Engineer: The target is limonene-1,2-epoxide hydrolase from Gammaproteobacteria: MNQNADCLERFCWLFNSMSSDTKGDLASVYGPDVVFTDPFTTLSGREELATYFEGAYANVIQCRFTFEETIRSGTTACVSWTMHLQHRRIRGGEPIAVDGMSWLTIDNDRIVRHRDYFDAGQLLYENVPVLGAAVRWLRKHAA
The starting nanobody, numbered sequentially like the target, is: QVQLQESGGGLVQAGGSLRLSCAASGNISSIYGMGWYRQAPGKEREFVAAILSSGDPLYADSVKGRFTISRDNAKNTVYLQMNSLKPEDTAVYYCASYSGRYWGQGTQVTVSS

Predicted structure:
């Protein structure tokens, strides 16, 4: 029995419904006291999360997620994804792809803990002209 | 592999109605929920509606009350009934799986005033 299907399904639709012009319905997906963590920040509560997402989408031209694999165990779900992003401040708006995964804890059909793991270098360092060249050089010679 | 095929687009007068269809084929057991996006020239792709695996619908605020999404499981087809159409509904409408992995080619809807 898949007790998390509706909440997790709404999570995927949420992240493909947000844009610079459209806020997501976070209350349908997240508990009021959700703890969210990514490589940049840790925050608590749906209000802080909404503000964070609004900021993240402010300069997005287009953002779309492909959700690849899902592993579910009890109240925990892990979802791998690729984010396909065009952002005004990254490589002049050229399309980029960032691989990541979300570790989710679900209670009463709502996400109460959400942690994103992704390569911040794919997002920021490798796609900023000067910094990206340095990161790519380090990857090439770090073996 | 899953293929999604939209149909039912066209030209319609403001206030009119259209019904879009999205038929799924292939390894359809990997499709959980399906929905619709639209993109007008020069604008971001916008979420329109989805039908969850439970059968519950989701709607963007801009279409709530005017559009109805439904599913025929026997035909593996999702429908978008669009009523009270406005010129601002003009766009290419895309069907997509909930995972974002599978997308249709799009069908043009044009609403003239």
């Amino acid at each position: 029995m898949n007790q998390n299907a509706d909440c997790l399904e709404r999570f995927c639709w949420l992240f493909n419904s947000m844009s610079s012009d459209t806020k997501g319905d976070l209350a349908s997906v997240y508990g009021p006291d959700v703890v969210f963590t990514d490589p940049f920040t840790t925050l608590s509560g749906r209000e802080e999360l909404a503000t964070y997402f609004e900021g993240a989408y402010a300069n997005v031209i287009q953002c779309r997620f492909t959700f690849e694999e899902t592993i579910r165990s009890g109240t925990t779900a892990c979802v791998s994804w690729t984010m396909h992003l065009q952002h005004r401040r990254i490589r002049g708006g050229e399309p980029i792809a960032v691989d990541g995964m979300s570790w989710l804890t679900i209670d009463n059909d709502r996400i109460v803990r959400h942690r994103d793991y992704f390569d911040a270098g794919q997002l920021l360092y490798e796609n900023v002209p000067v910094l990206g060249a340095a990161v790519r050089w380090l990857r090439k010679h770090a073996a | 592999q899953v293929q999604l095929q939209e149909s039912g687009g066209g030209l319609v007068q403001a206030g009119g109605s259209l019904r879009l269809s999205c038929a799924a084929s292939g390894n359809i057991s990997s499709i959980y929920g399906m929905g619709w996006y639209r993109q007008a020239p020069g604008k971001e792709r916008e979420f329109v509606a989805a039908i969850l695996s439970s059968g519950d619908p989701l709607y963007a605020d801009s279409v709530k009350g005017r559009f109805t999404i439904s599913r025929d499981n026997a035909k593996n087809t999702v429908y978008l009934q669009m009523n009270s159409l406005k010129p601002e509904d003009t766009a290419v409408y895309y069907c997509a799986s909930y995972s974002g992995r599978y997308w249709g080619q799009g069908t043009q809807v044009t609403v003239s005033s």

Analyst: Every structure and binding outcome here is computed, not measured.

Engineer: Is the mutant with L to R at position 52 a poorer predicted binder than the starting sequence?

Analyst: Yes, far poorer. In CDR2, L52 rests against the target's E9 and R10, while the arginine mutant has no reliable pose. A long, positive side chain may fit badly beside R10.

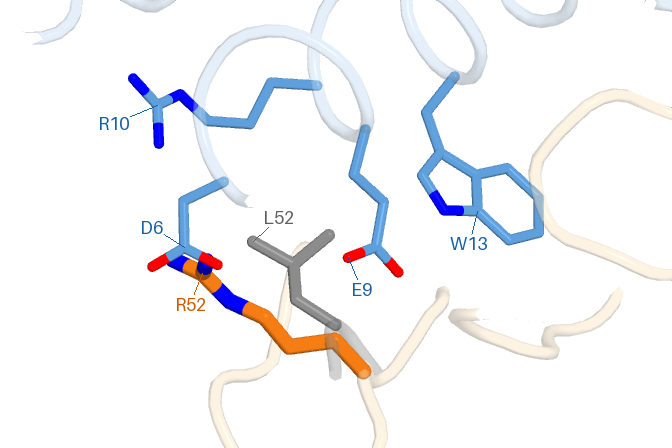
L to R at position 52, overlaid on the earlier pose near D6, E9, R10 and W13, with the old side chain gray, the new orange and target residues blue. Throughout, dashed lines are the polar contacts of just the one model drawn; the discussion ignores those that don't recur across predictions.

Engineer: Is Y to G at position 98 neutral for predicted binding?

Analyst: No, it's beneficial. This CDR3 tyrosine lies against the target's E9, C12 and W13, whereas glycine only grazes that helix. The binder's Y32 now reaches C12 and hydrogen-bonds to W13 and T70, so removing the ring may allow closer seating. This becomes the parent sequence.

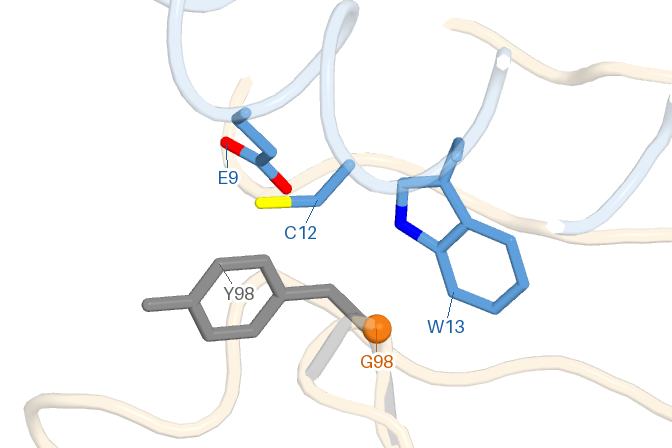
Y to G at position 98, with target E9, C12 and W13.

Engineer: Is predicted binding gained or reduced with G to F at position 33?

Analyst: Greatly reduced. G33 in CDR1 hydrogen-bonds through its backbone to the target's E9. With phenylalanine, no dependable pose emerges, suggesting there is no room for a ring.

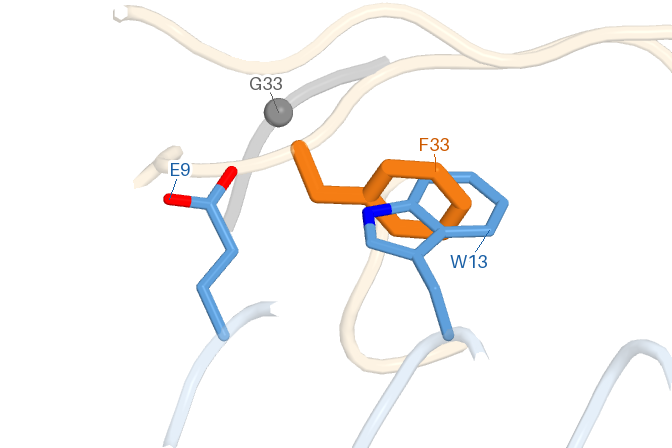
G to F at position 33, overlaid on the earlier pose near target E9 and W13.

Engineer: Is predicted binding lower or higher after S to N at position 99?

Analyst: Higher. Both residues pair backbone to backbone with F67 in a target strand, but asparagine also packs against it. That may outweigh losses elsewhere, including the binder's G33 bond to E9. The swap joins the parent sequence.

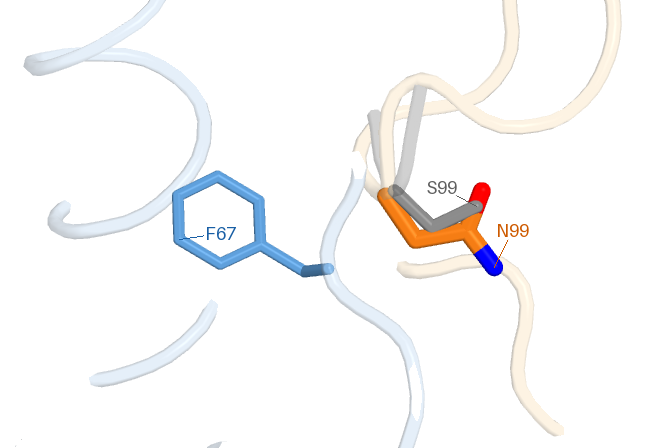
S to N at position 99, with target F67.

Engineer: Does L to A at position 52 make a poorer predicted binder than the parent sequence?

Analyst: Yes, poorer. Leucine leans on the target's R10, while alanine touches M1 instead, and the binder's L58 loses W13. Alanine seems too small to support this patch.

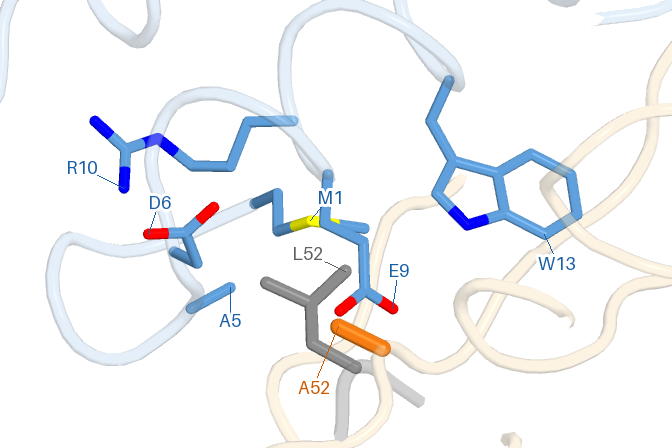
L to A at position 52, with target M1, A5, D6, E9, R10 and W13.

Engineer: Is D to E at position 56 expected to be neutral for binding?

Analyst: Yes, neutral. This CDR2 aspartate sits near the target's equally negative D6. Glutamate adds a salt bridge to R10 but remains near D6, so repulsion may still limit it. The parent sequence keeps aspartate.

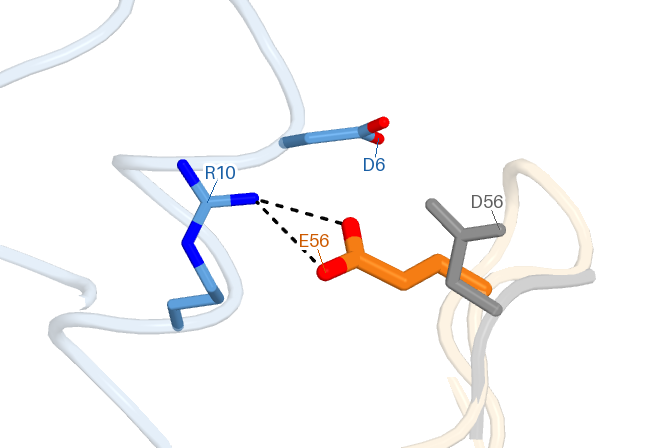
D to E at position 56, with target D6 and R10.

Engineer: Do the predictions show binding gained or reduced with L to K at position 58?

Analyst: Neither; it's about unchanged. Leucine in CDR2 packs against the target's W13, while lysine only brushes W13 and S17. The binder's G33 regains its bond to E9, perhaps compensating. Leucine stays.

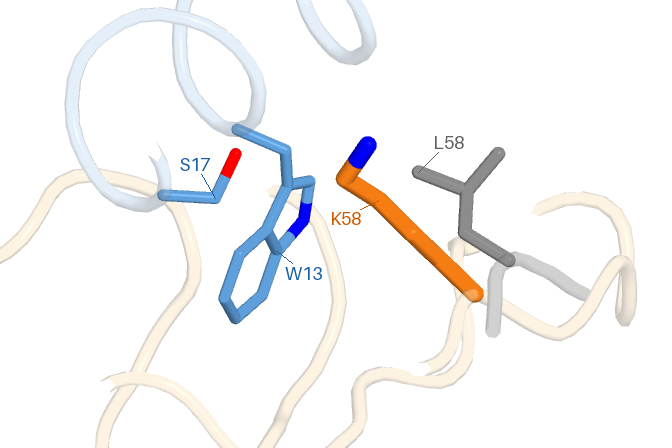
L to K at position 58, with target W13 and S17.

Engineer: Is modelled binding lower or higher after S to G at position 97?

Analyst: Much lower. Serine only skims the target's W13, and glycine makes no lasting contact. However, the binder's Y32 loses C12, W13 and T70. Glycine beside G98 may leave CDR3 too flexible to support the neighboring loop.

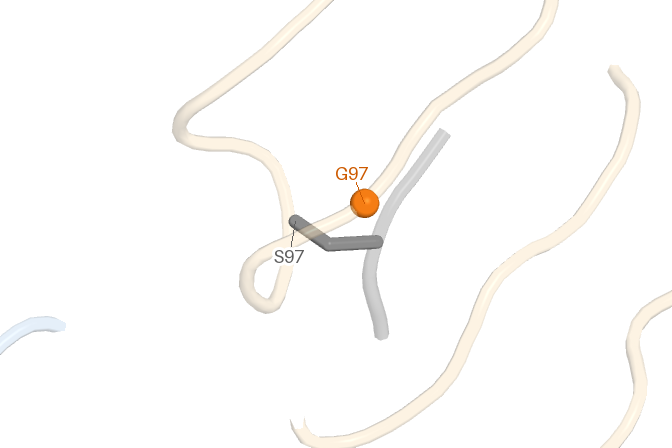
S to G at position 97, with no target residue close enough to draw.

Engineer: Is the mutant with G to L at position 33 predicted to bind more poorly?

Analyst: Yes, far more poorly. Glycine lies lightly against the target's E9 and W13. With leucine, the nanobody docks differently, placing that residue against the target's C78 and M101. As with phenylalanine, bulk seems incompatible with the original fit.

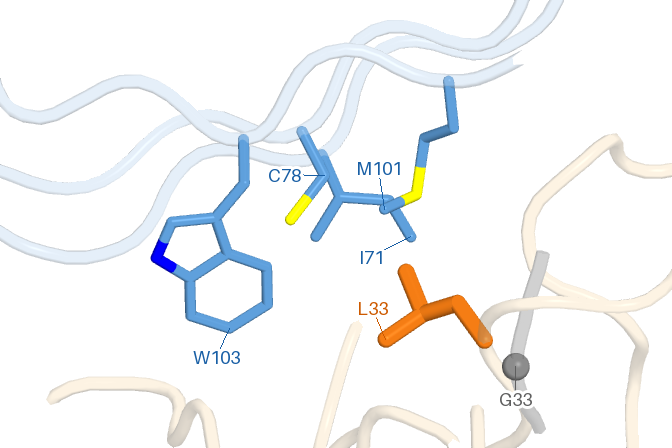
G to L at position 33, with the old binder overlaid on the new pose near target I71, C78, M101 and W103.

Engineer: Is S to N at position 97 a neutral change in the predictions?

Analyst: Yes, neutral. Asparagine grazes the target's W13 just as serine does. Given the glycine result, this position may need a side chain to steady the loop more than to touch the target. Serine stays.

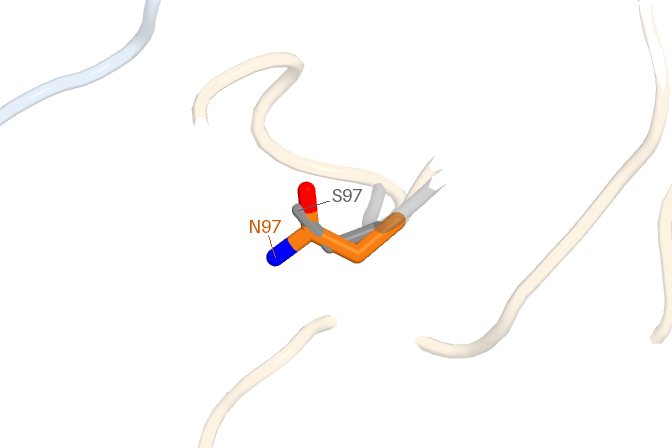
S to N at position 97, with no target residue near enough to show.

Engineer: Is computed binding gained or reduced with G to Y at position 35?

Analyst: Sharply reduced. This CDR1 glycine just touches the target's W13, and the tyrosine mutant yields no trustworthy pose. Its ring probably takes space that W13 needs.

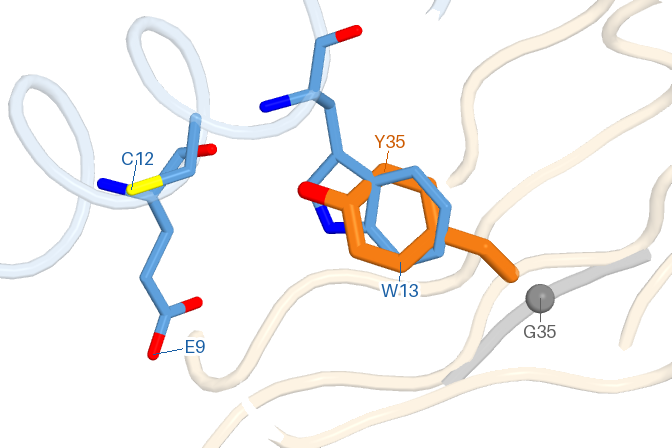
G to Y at position 35, overlaid on the earlier pose near target E9, C12 and W13.

Engineer: Is binding expected to be lower or higher after M to L at position 34?

Analyst: Neither; essentially the same. Both hydrophobic residues make only glancing contact with the target's W13. This position usually points into the nanobody's core, where leucine can plausibly substitute. Methionine stays.

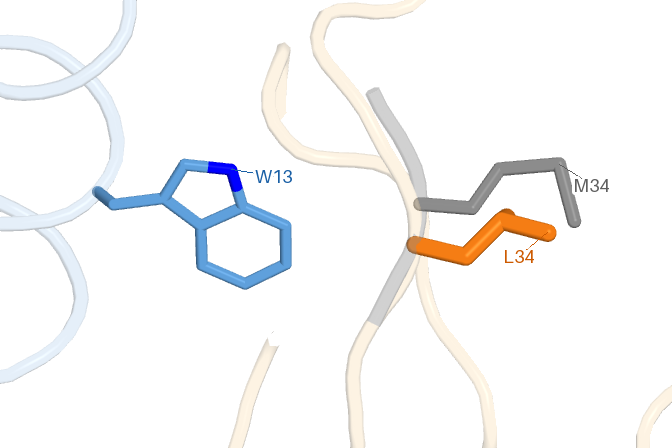
M to L at position 34, with target W13.

Engineer: Does Y to D at position 32 give a poorer predicted binder?

Analyst: No, an equivalent one. In CDR1, tyrosine packs against the target's E9 and C12, with hydrogen bonds to W13 and T70. Aspartate merely brushes E9. The contacts don't explain this tolerance, and they caution against blaming the position 97 glycine result on Y32 alone. Tyrosine stays.

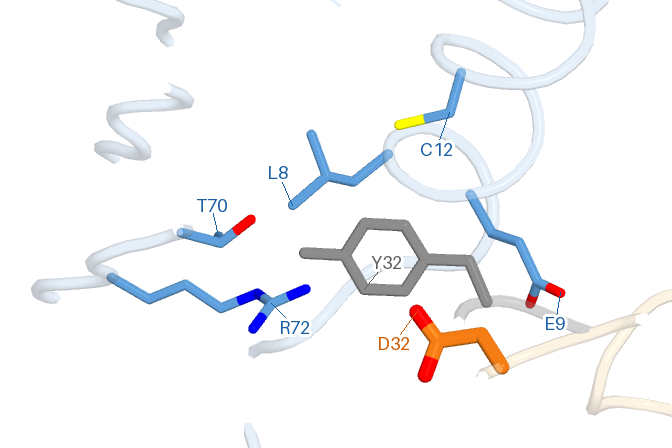
Y to D at position 32, with target L8, E9, C12, T70 and R72.

Engineer: Is D to R at position 56 neutral as far as predicted binding goes?

Analyst: No, it's beneficial. Aspartate faces a like charge in the target's D6, whereas arginine forms salt bridges with D6 and D109. It also packs against the positive R10, but the acidic partners apparently matter more. The parent sequence takes this swap.

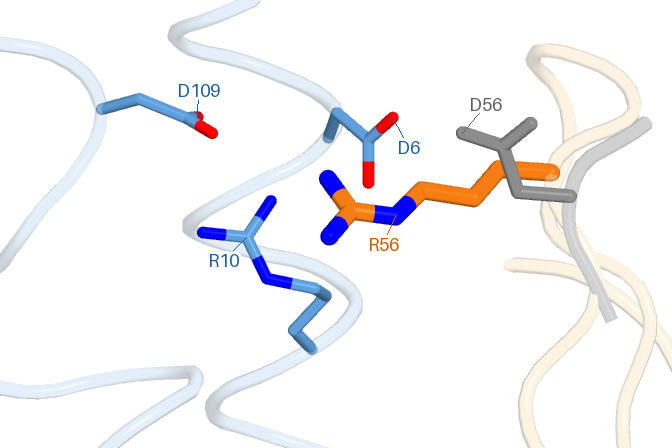
D to R at position 56, with target D6, R10 and D109.

Engineer: Is modelled binding gained or reduced with L to F at position 52?

Analyst: Greatly reduced. Leucine contacts the target's R10, and phenylalanine spreads across D6, E9, R10 and W13. Yet the binder's R56 loses its packing on R10, and L58 loses W13. The ring may displace useful neighbors. With arginine and alanine also faring worse, leucine's size and shape seem important.

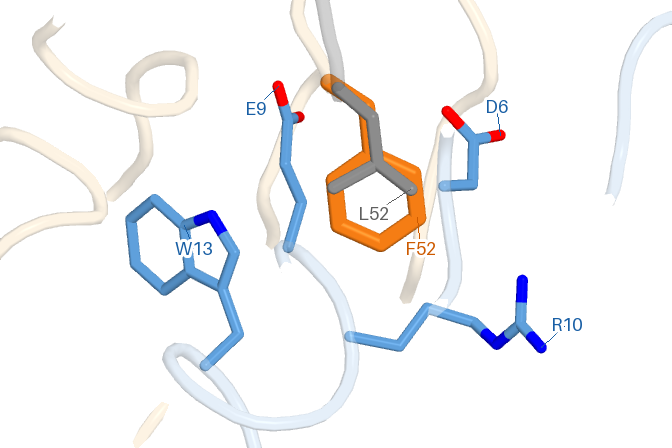
L to F at position 52, with target D6, E9, R10 and W13.

Engineer: Is predicted binding lower or higher after G to A at position 33?

Analyst: Lower, though less drastically than with the larger residues. Alanine grazes the target's E9 and W13 as glycine does, but the binder's Y32 loses C12, W13 and T70, while its Y37 and E44 gain contacts. Even a methyl group appears to shift the fit.

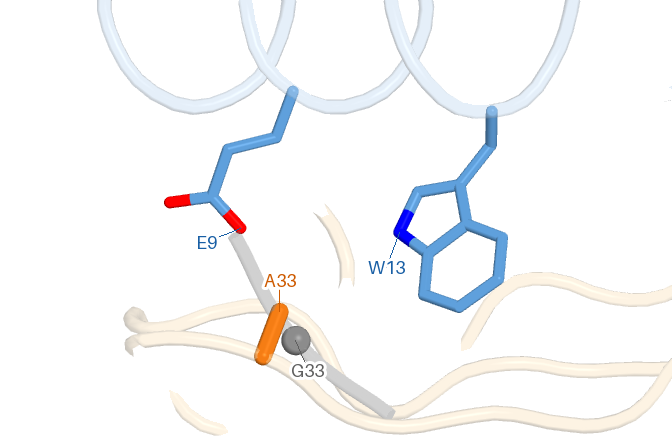
G to A at position 33, with target E9 and W13.

Engineer: Is the mutant with Y to F at position 32 a poorer predicted binder than the parent sequence?

Analyst: No, it's equivalent. Phenylalanine keeps the packing against the target's E9, C12 and F67 and the backbone bond to W13. It touches T70 without hydrogen-bonding, so the hydroxyl seems dispensable. Tyrosine stays.

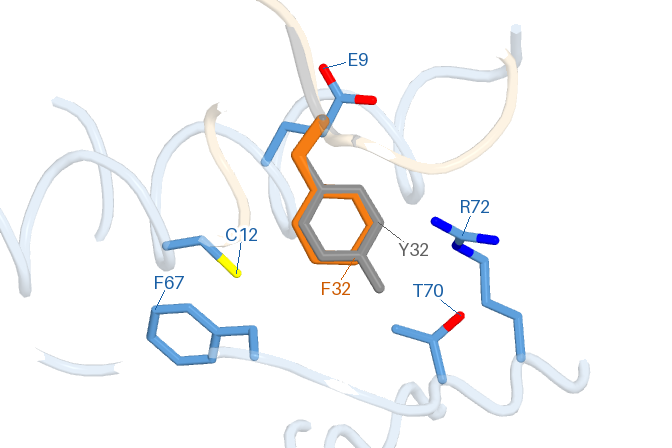
Y to F at position 32, with target E9, C12, F67, T70 and R72.

Engineer: Which design comes out best overall?

Analyst: The one combining Y to G at position 98, S to N at position 99 and D to R at position 56. It has a confidently modelled interface and is predicted to bind far better than the start: QVQLQESGGGLVQAGGSLRLSCAASGNISSIYGMGWYRQAPGKEREFVAAILSSGRPLYADSVKGRFTISRDNAKNTVYLQMNSLKPEDTAVYYCASGNGRYWGQGTQVTVSS

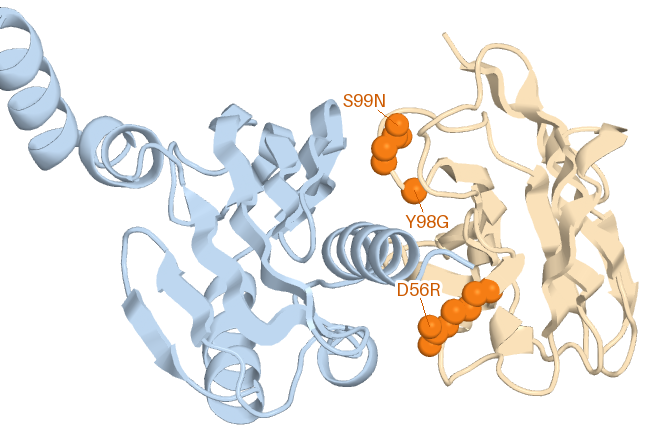
The final complex, with the target pale blue, the binder pale orange and changed side chains as orange spheres.

Engineer: What does this target want from a binder?

Analyst: The predictions favor a close fit against its helix around E9 and W13. The binder's Y37, F47, A50 and L58 gather around W13, and S53 hydrogen-bonds to E9, though of these only position 58 is tested. Glycine is favored at binder positions 33, 35 and 98, apparently for room. Leucine suits position 52 against the target's R10, arginine at 56 complements D6 and D109, and asparagine at 99 lies along F67.

Binder positions 32, 34 and 58 tolerate the swaps tried. The predictions argue against even a small side chain at 33, a ring at 35, glycine at 97, and alanine, arginine or phenylalanine at 52.